The target was a bacterial protein annotated as a galactosyldiacylglycerol synthase, and the chain used may be just one domain of it. Its site combined an acidic loop with neighbouring helices and strands, and the binder was a nanobody of 120 residues.

Target sequence: MITLKNKDTSETIGEITEAQLQFLRDQLEEESLEDNNYWLNRAMLEVLREQGADAELLKLLESAMASKDDIEIEW

Starting nanobody: EVQLVESGGGLVQAGGSLRLSCAASGFTGIPEYTYWYRQAPGKEREWVAAISRRGRLYYADSVKGRFTISRDNSKNTVYLQMNSLKPEDTAVYYCNVVDRDSSGRMREYWGQGTQVTVSS

Predicted starting complex, target first:
């Protein structure tokens, strides 16, 4: 299991599997190969849904974003 | 200083086409993401399309098959080709660029918008 955190607040978002992390890597772009973070906005959540992200991953990310327009996650 | 200038809006009849441009200046490279959003009067702003630094293309369901986002890196310009326009596409269209500043923090930049009006 991999622990996701909010990069700005250092709060724990939750835990994801290696397969779920790989899905994020397949769909999203990091700034460099050494970075372990992604910036997400609501448009990117819709993209992930359309690309077949599982419901648990989407719930985790949606809950972490809550009422905000974006979030930066890190692991 | 970063600046974004949208252009190409106008009045067009339903079924017609328009090509919007978002010219960017002040960036040192290709931005991490460039988005098109739109906002109709009295409605919330909604996302339309996006292009990533590496050229991945993303579309909202409401515009798939009708709109095409593209980029010309030699001109630092992102385009939105809008075909088969419908009256419900009437809105101010905004360019939004997202990139990291020198401190590594994500920053958003917005243009002033360009009006698209589709008449029946």
């Amino acid at each position: 299991m991999i622990t996701l955190k909010n990069k700005d607040t250092s709060e724990t978002i939750g835990e994801i599997t290696e397969a779920q992390l790989q899905f994020l890597r397949d769909q999203l772009e990091e700034e460099s190969l050494e970075d372990n973070n992604y910036w997400l906005n609501r448009a990117m959540l819709e993209v992930l849904r359309e690309q077949g992200a599982d419901a648990e991953l989407l719930k985790l990310l949606e809950s972490a974003m809550a009422s905000k327009d974006d979030i930066e996650i890190e692991w | 200083e970063v600046q974004l200038v949208e252009s190409g809006g106008g009045l067009v009849q339903a079924g017609g086409s328009l090509r919007l441009s978002c010219a960017a200046s002040g960036f040192t490279g290709i931005p991490e993401y460039t988005y098109w959003y739109r906002q109709a009067p009295g409605k919330e702003r909604e996302w339309v399309a996006a292009i990533s630094r590496r050229g991945r293309l993303y579309y909202a369901d409401s515009v798939k098959g009708r709109f095409t986002i593209s980029r010309d890196n030699s001109k630092n310009t992102v385009y939105l080709q809008m075909n088969s326009l419908k009256p419900e596409d009437t809105a101010v269209y905004y360019c939004n660029v997202v990139d990291r500043d020198s401190s590594g923090r994500m920053r958003e930049y917005w243009g002033q918008g360009t009006q698209v009006t589709v008449s029946s």

Residues are numbered sequentially along each chain, without an antibody numbering scheme. Every structure, and every verdict on whether an edit strengthened, weakened or preserved binding, came from computation rather than measurement.

In the starting model, the nanobody's CDR2 lay along the target's Asp26, Gln27 and Glu29. CDR1 and the framework met a helix carrying the target's Ala43, Met44 and Val47, while CDR3 reached its Trp39, Glu31 and Glu72. Each variant made one edit to the parent sequence, meaning the best design up to that point, and was compared with it.

The first variant, R54E in CDR2, came out behind in the prediction. The binder's Arg54 had rested against the target's Glu29 and hydrogen-bonded to it through the backbone. The variant could not be placed reliably on the target, so its contacts were unknown, but repulsion between the new acid and the loop's glutamates was a plausible cause.

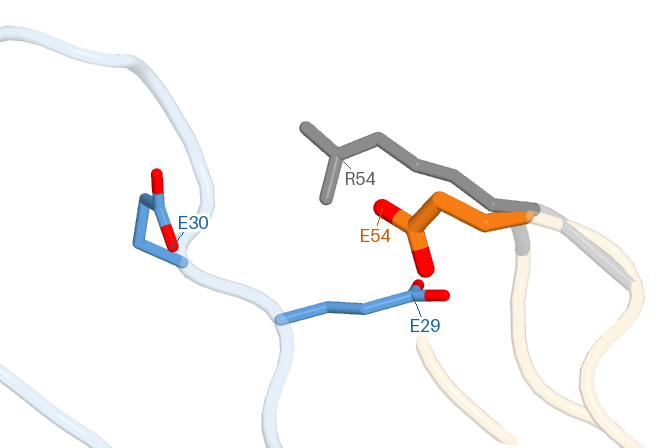
R54E near the target's Glu29 and Glu30, with the variant laid onto the earlier pose, the old side chain in gray, the new one in orange and target residues in blue. The close-ups each come from a single predicted structure, whose polar contacts are dashed; the description keeps to bonds found in a majority of the models.

Y35M, in CDR1, was predicted to bind more tightly and became the parent sequence. Tyrosine had contacted the target's Ala43 and Met44, whereas methionine kept only Met44. However, the binder's Tyr33 now reached the target's Trp39, and its Trp47 reached Glu46. A slimmer, flexible side chain may have let these neighbours settle against the target.

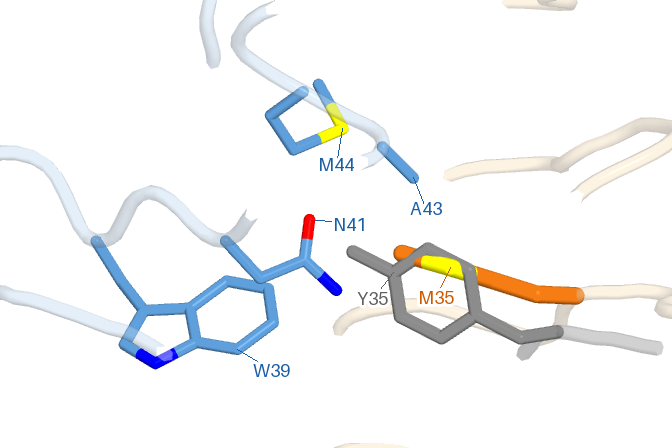
Y35M with the target's Trp39, Asn41, Ala43 and Met44.

V98A, in CDR3, was superior by the score and was carried forward too. Alanine leaned on the target's Trp39, as valine had. The gains appeared in CDR1, where the binder's Glu32 and Tyr33 both met the target's Glu29, and Tyr33 hydrogen-bonded to its backbone. Removing bulk beside Trp39 perhaps allowed a closer fit overall.

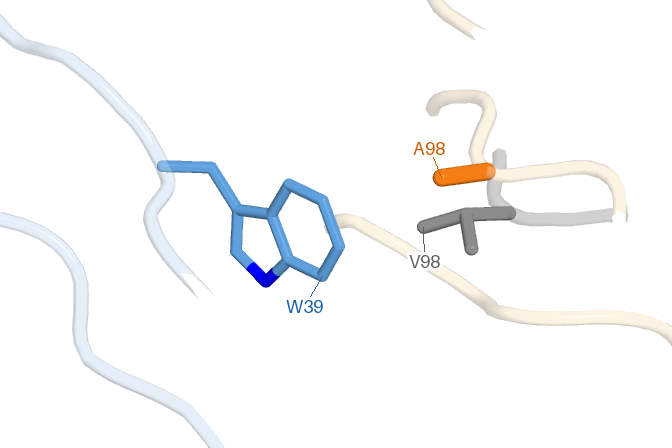
V98A beside the target's Trp39.

With S52T, in CDR2, the prediction stayed about level, so the parent sequence stood. Serine had touched and hydrogen-bonded to the target's Glu29, while threonine only grazed Glu30. New contacts from the binder's Met35 to the target's Ala43, and from Tyr58 to Gln27, may have offset the loss.

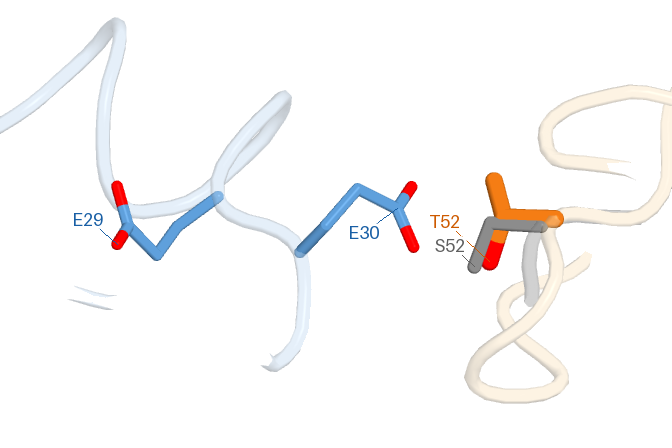
S52T with the target's Glu29 and Glu30.

Y59F, also in CDR2, made no real difference to the score and was not adopted. Both rings merely brushed the target's Glu50, so the hydroxyl that was removed apparently had little to do at the interface.

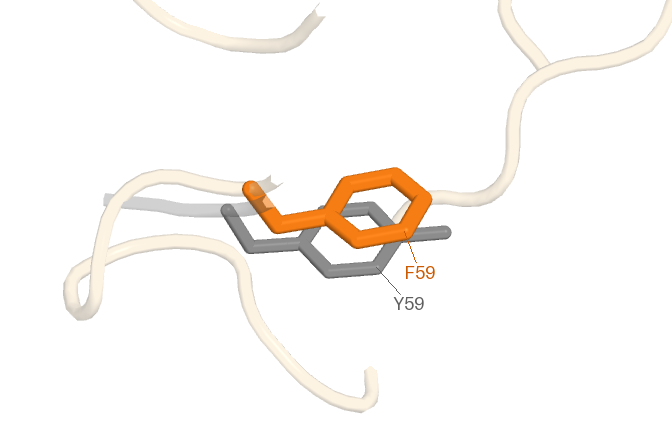
Y59F, with no target residue close enough to be drawn.

Y33T, in CDR1, was predicted to bind more weakly. Tyrosine had spanned the target's Glu29, Trp39 and Met44 and bonded to the Glu29 backbone. Threonine made no lasting contact, probably because it was too short, and the binder's Glu32 also left Glu29. A new hydrogen bond from the binder's Arg56 to the target's Gln27 backbone evidently did not compensate.

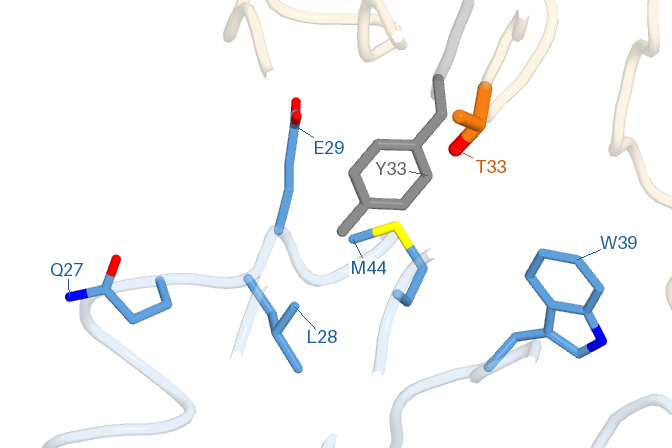
Y33T with the target's Gln27, Leu28, Glu29, Trp39 and Met44.

Y33V came out far behind in the prediction. Of the tyrosine's contacts, valine retained only a faint touch on the target's Trp39, and the binder's Glu32 again lost Glu29. Being nonpolar seemed insufficient without reach, although the contacts did not explain why valine cost more than threonine.

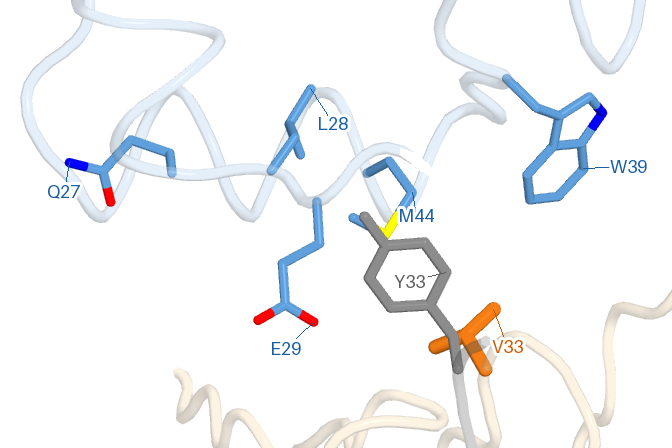
Y33V with the target's Gln27, Leu28, Glu29, Trp39 and Met44.

M106L, in CDR3, was inferior by the score. Leucine still lay against the target's Trp39, and the binder's Arg100 gained contact with Glu31, but the binder's Glu108 lost a hydrogen bond to the target's Asn41. A branched side chain may have fitted the tryptophan less comfortably than unbranched methionine, disturbing that nearby bond.

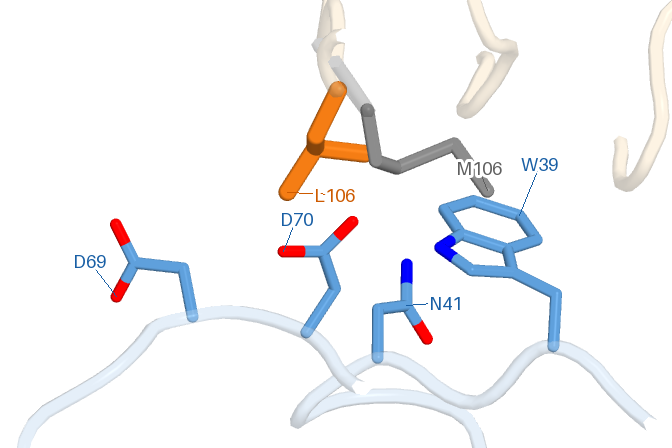
M106L with the target's Trp39, Asn41, Asp69 and Asp70, the old binder laid onto the new pose.

Y33L scored about even with the parent sequence, which was retained. Leucine gave up the tyrosine's contacts with the target's Glu29, including the hydrogen bond, but still covered Trp39 and Met44. The binder's Glu32 and Met35 also lost their respective contacts with Glu29 and Met44. Set beside threonine and valine, leucine suggested that the main job of position 33 was to reach the two hydrophobic residues.

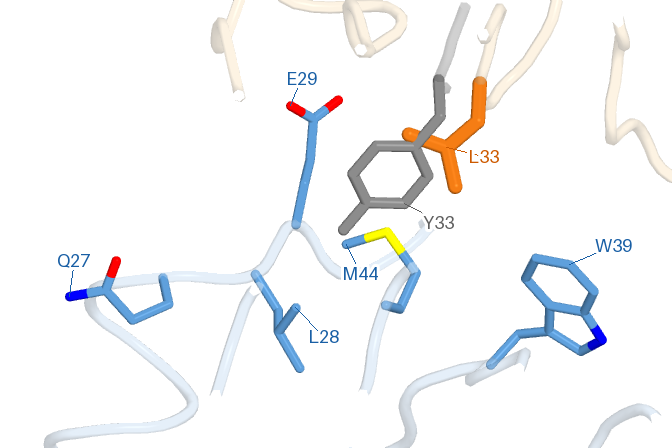
Y33L with the target's Gln27, Leu28, Glu29, Trp39 and Met44.

For M35Q, the prediction was weaker binding. Methionine had nestled against the target's Met44, whereas glutamine only skimmed Trp39 and Asn41. The binder's Glu32 lost the target's Glu29, and Glu108 lost its bond to Asn41. The two side chains are similar in length, so the polar amide was probably a poor match for this hydrophobic patch.

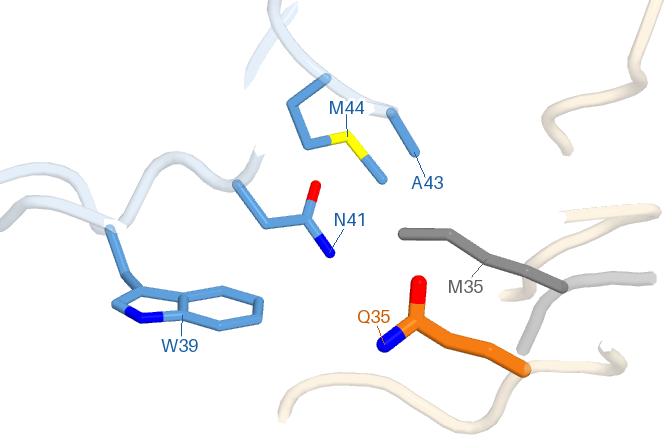
M35Q with the target's Trp39, Asn41, Ala43 and Met44.

Y58F, in CDR2, left predicted binding essentially unchanged and was not kept. Tyrosine had hydrogen-bonded to the backbone of the target's Gln27 and rested on Val47. Phenylalanine lost the bond but lay against both Val47 and Gln51, suggesting that the ring could manage without its hydroxyl.

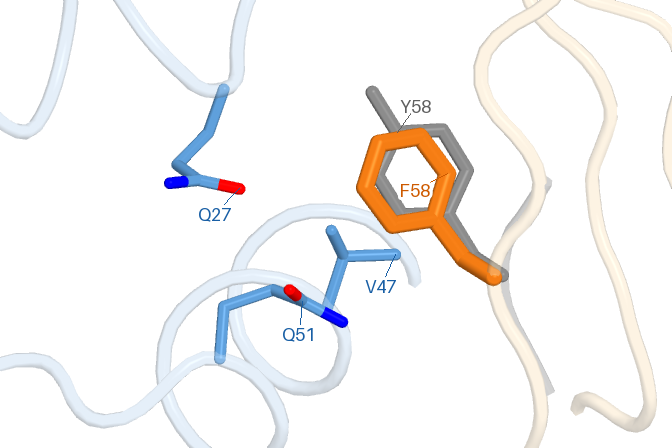
Y58F with the target's Gln27, Val47 and Gln51.

R54H was on a par with the parent sequence by the score and did not replace it. By this stage, the binder's Arg54 touched the target's Glu29 and Glu30 and formed a salt bridge with Glu30. Histidine instead lay against Glu29 and hydrogen-bonded to it, apparently a fair exchange for the charge pair.

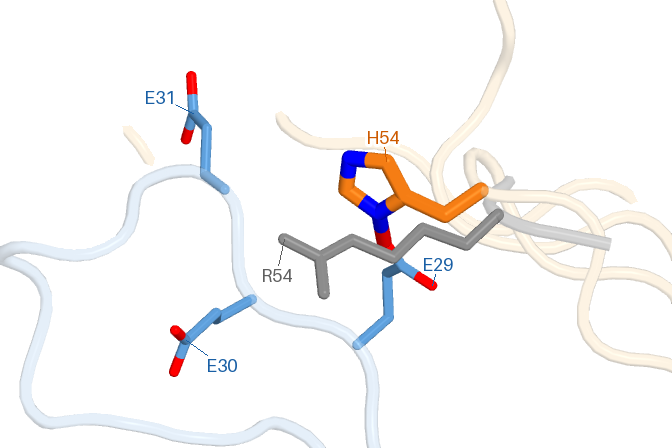
R54H with the target's Glu29, Glu30 and Glu31.

M106G fell behind in the prediction. With no side chain, glycine made only glancing contact with the target's Trp39 and Asp70, and the binder's Glu32 and Tyr33 came away from Glu29. Contacts were gained with the target's Glu31, Ala43 and Glu50, but uncovering the tryptophan, and perhaps loosening CDR3, seemed to outweigh them.

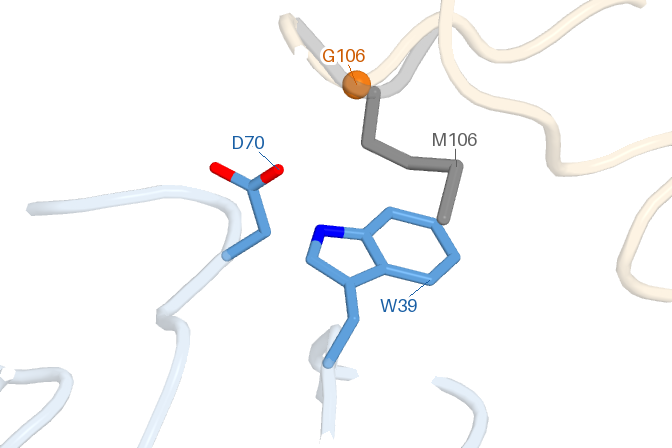
M106G with the target's Trp39 and Asp70, the old binder laid onto the new pose.

Y58T was inferior by the score. Threonine still touched the target's Val47 but lost the hydrogen bond to the Gln27 backbone. Phenylalanine had lost that bond without penalty, so the likelier cause was the missing surface of the ring.

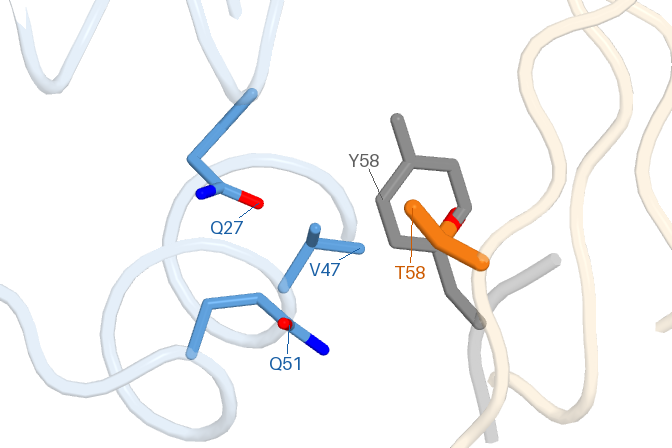
Y58T with the target's Gln27, Val47 and Gln51.

M106R was predicted to bind more weakly. Arginine kept methionine's contact with the target's Trp39, added Ile71, and formed salt bridges with Asp8, Asp70 and Glu72. Despite these and other gains, the binder's Tyr33 no longer lay against Trp39 or Glu29, and Glu32 moved from Glu29 to Trp39. Exposed salt bridges often contribute little because water competes for the charges, and here they may not have repaid the disturbance to CDR1.

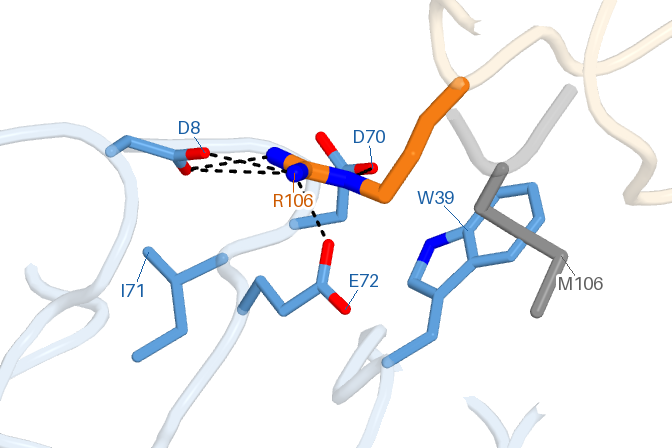
M106R with the target's Asp8, Trp39, Asp70, Ile71 and Glu72.

Y58Q came out behind in the prediction. Glutamine preserved the hydrogen bond to the target's Gln27 backbone but lost Val47, the reverse of threonine. Since neither contact sufficed alone, while phenylalanine had held level, position 58 appeared to need a broad aromatic face against the helix.

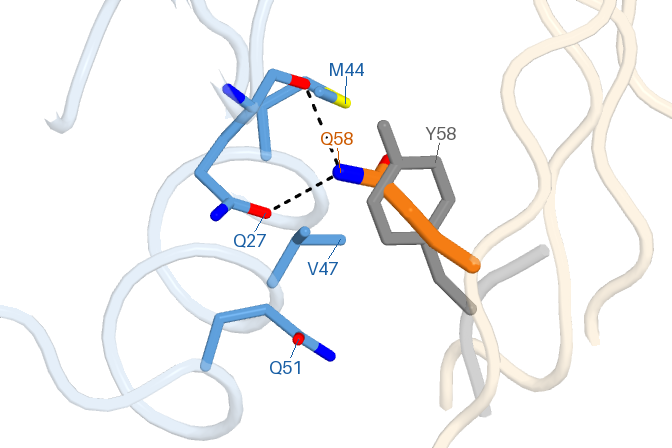
Y58Q with the target's Gln27, Met44, Val47 and Gln51.

R54N produced no clear change in the score, leaving the parent sequence in place. Like histidine, asparagine traded the salt bridge with the target's Glu30 for a hydrogen bond to Glu29, while the binder's Arg100 gained contact with Glu31. Position 54 thus seemed to accept either a positive or a neutral hydrogen-bond donor, but not an acid.

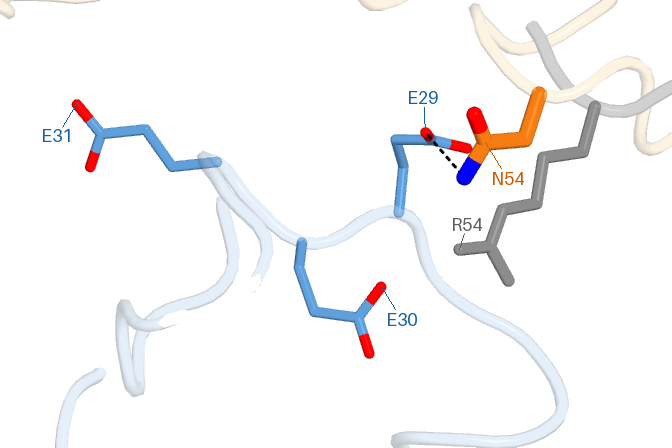
R54N with the target's Glu29, Glu30 and Glu31.

E32T, in CDR1, came out ahead in the prediction and became the parent sequence. Threonine sat against the target's Glu29 as glutamate had, but without a negative charge, which probably eased repulsion from the acidic loop. The binder's Arg54 gained hydrogen bonds to the backbone of the target's Arg25 and Leu28, and Met35 reached Ala43, although the binder's Tyr37 lost a bond to Asn41.

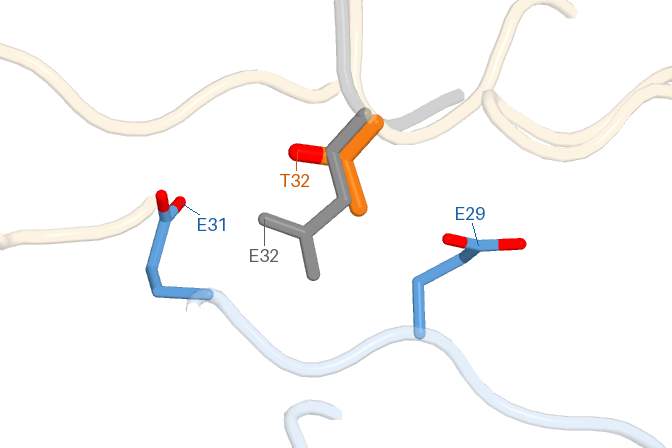
E32T with the target's Glu29 and Glu31.

E108S, in CDR3, was predicted to bind far more weakly. The binder's glutamate had rested on the target's Trp39 and hydrogen-bonded to Asn41, despite lying near the like-charged Asp70. Serine held no stable contact. The binder's Tyr37, Arg54 and Tyr58 also lost contacts with the target's Ala43, Arg25 and Gln27, respectively, though Arg54 regained its salt bridge with Glu30. This acid's contacts were apparently worth much more than any repulsion it caused.

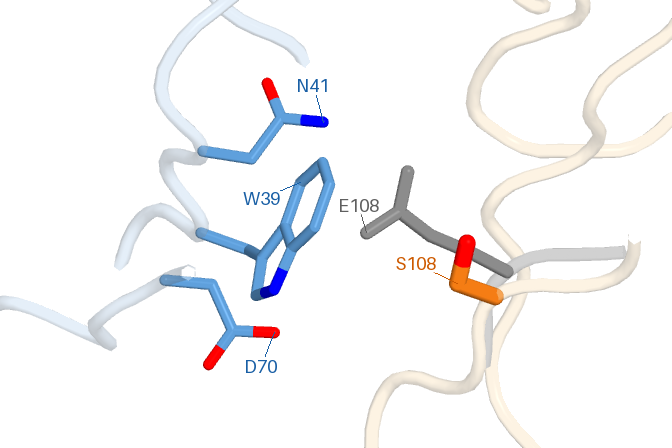
E108S with the target's Trp39, Asn41 and Asp70.

The best design overall was therefore E32T/Y35M/V98A. It came out far ahead of the starting nanobody in the prediction, and its interface was modelled with confidence.

Final nanobody: EVQLVESGGGLVQAGGSLRLSCAASGFTGIPTYTMWYRQAPGKEREWVAAISRRGRLYYADSVKGRFTISRDNSKNTVYLQMNSLKPEDTAVYYCNVADRDSSGRMREYWGQGTQVTVSS

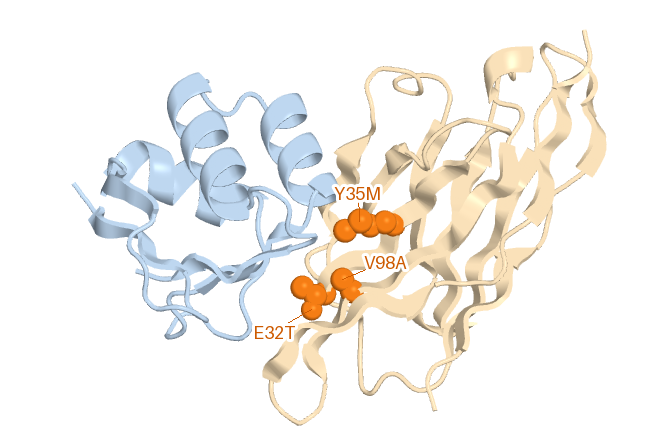
The whole final complex, with the target in pale blue, the binder in pale orange and the side chains changed by E32T/Y35M/V98A as orange spheres.

Taken together, the predictions favored a well-fitted cover over the target's Trp39, Ala43, Met44 and Val47. On the binder, that meant tyrosine or leucine at 33, methionine at 35 and 106, a small alanine at 98, and an aromatic ring at 58. Glutamate at 108 was preferred for a spot where it could both touch the target's Trp39 and bond to Asn41.

Facing the target's acidic loop, the predictions favored neutral threonine at binder position 32 and a hydrogen-bond donor at 54, whether arginine, histidine or asparagine. The binder's Arg53 and Arg100 formed salt bridges with this loop in the final model but were never varied, while positions 52 and 59 tolerated conservative edits.

The choices to avoid, by the same predictions, were acids at 32 or 54, short side chains at 33 or 108, tyrosine or glutamine at 35, and loss of the ring at 58. Leucine, glycine and arginine were all disfavored at 106, where even added salt bridges scored below methionine's fit against the target's Trp39.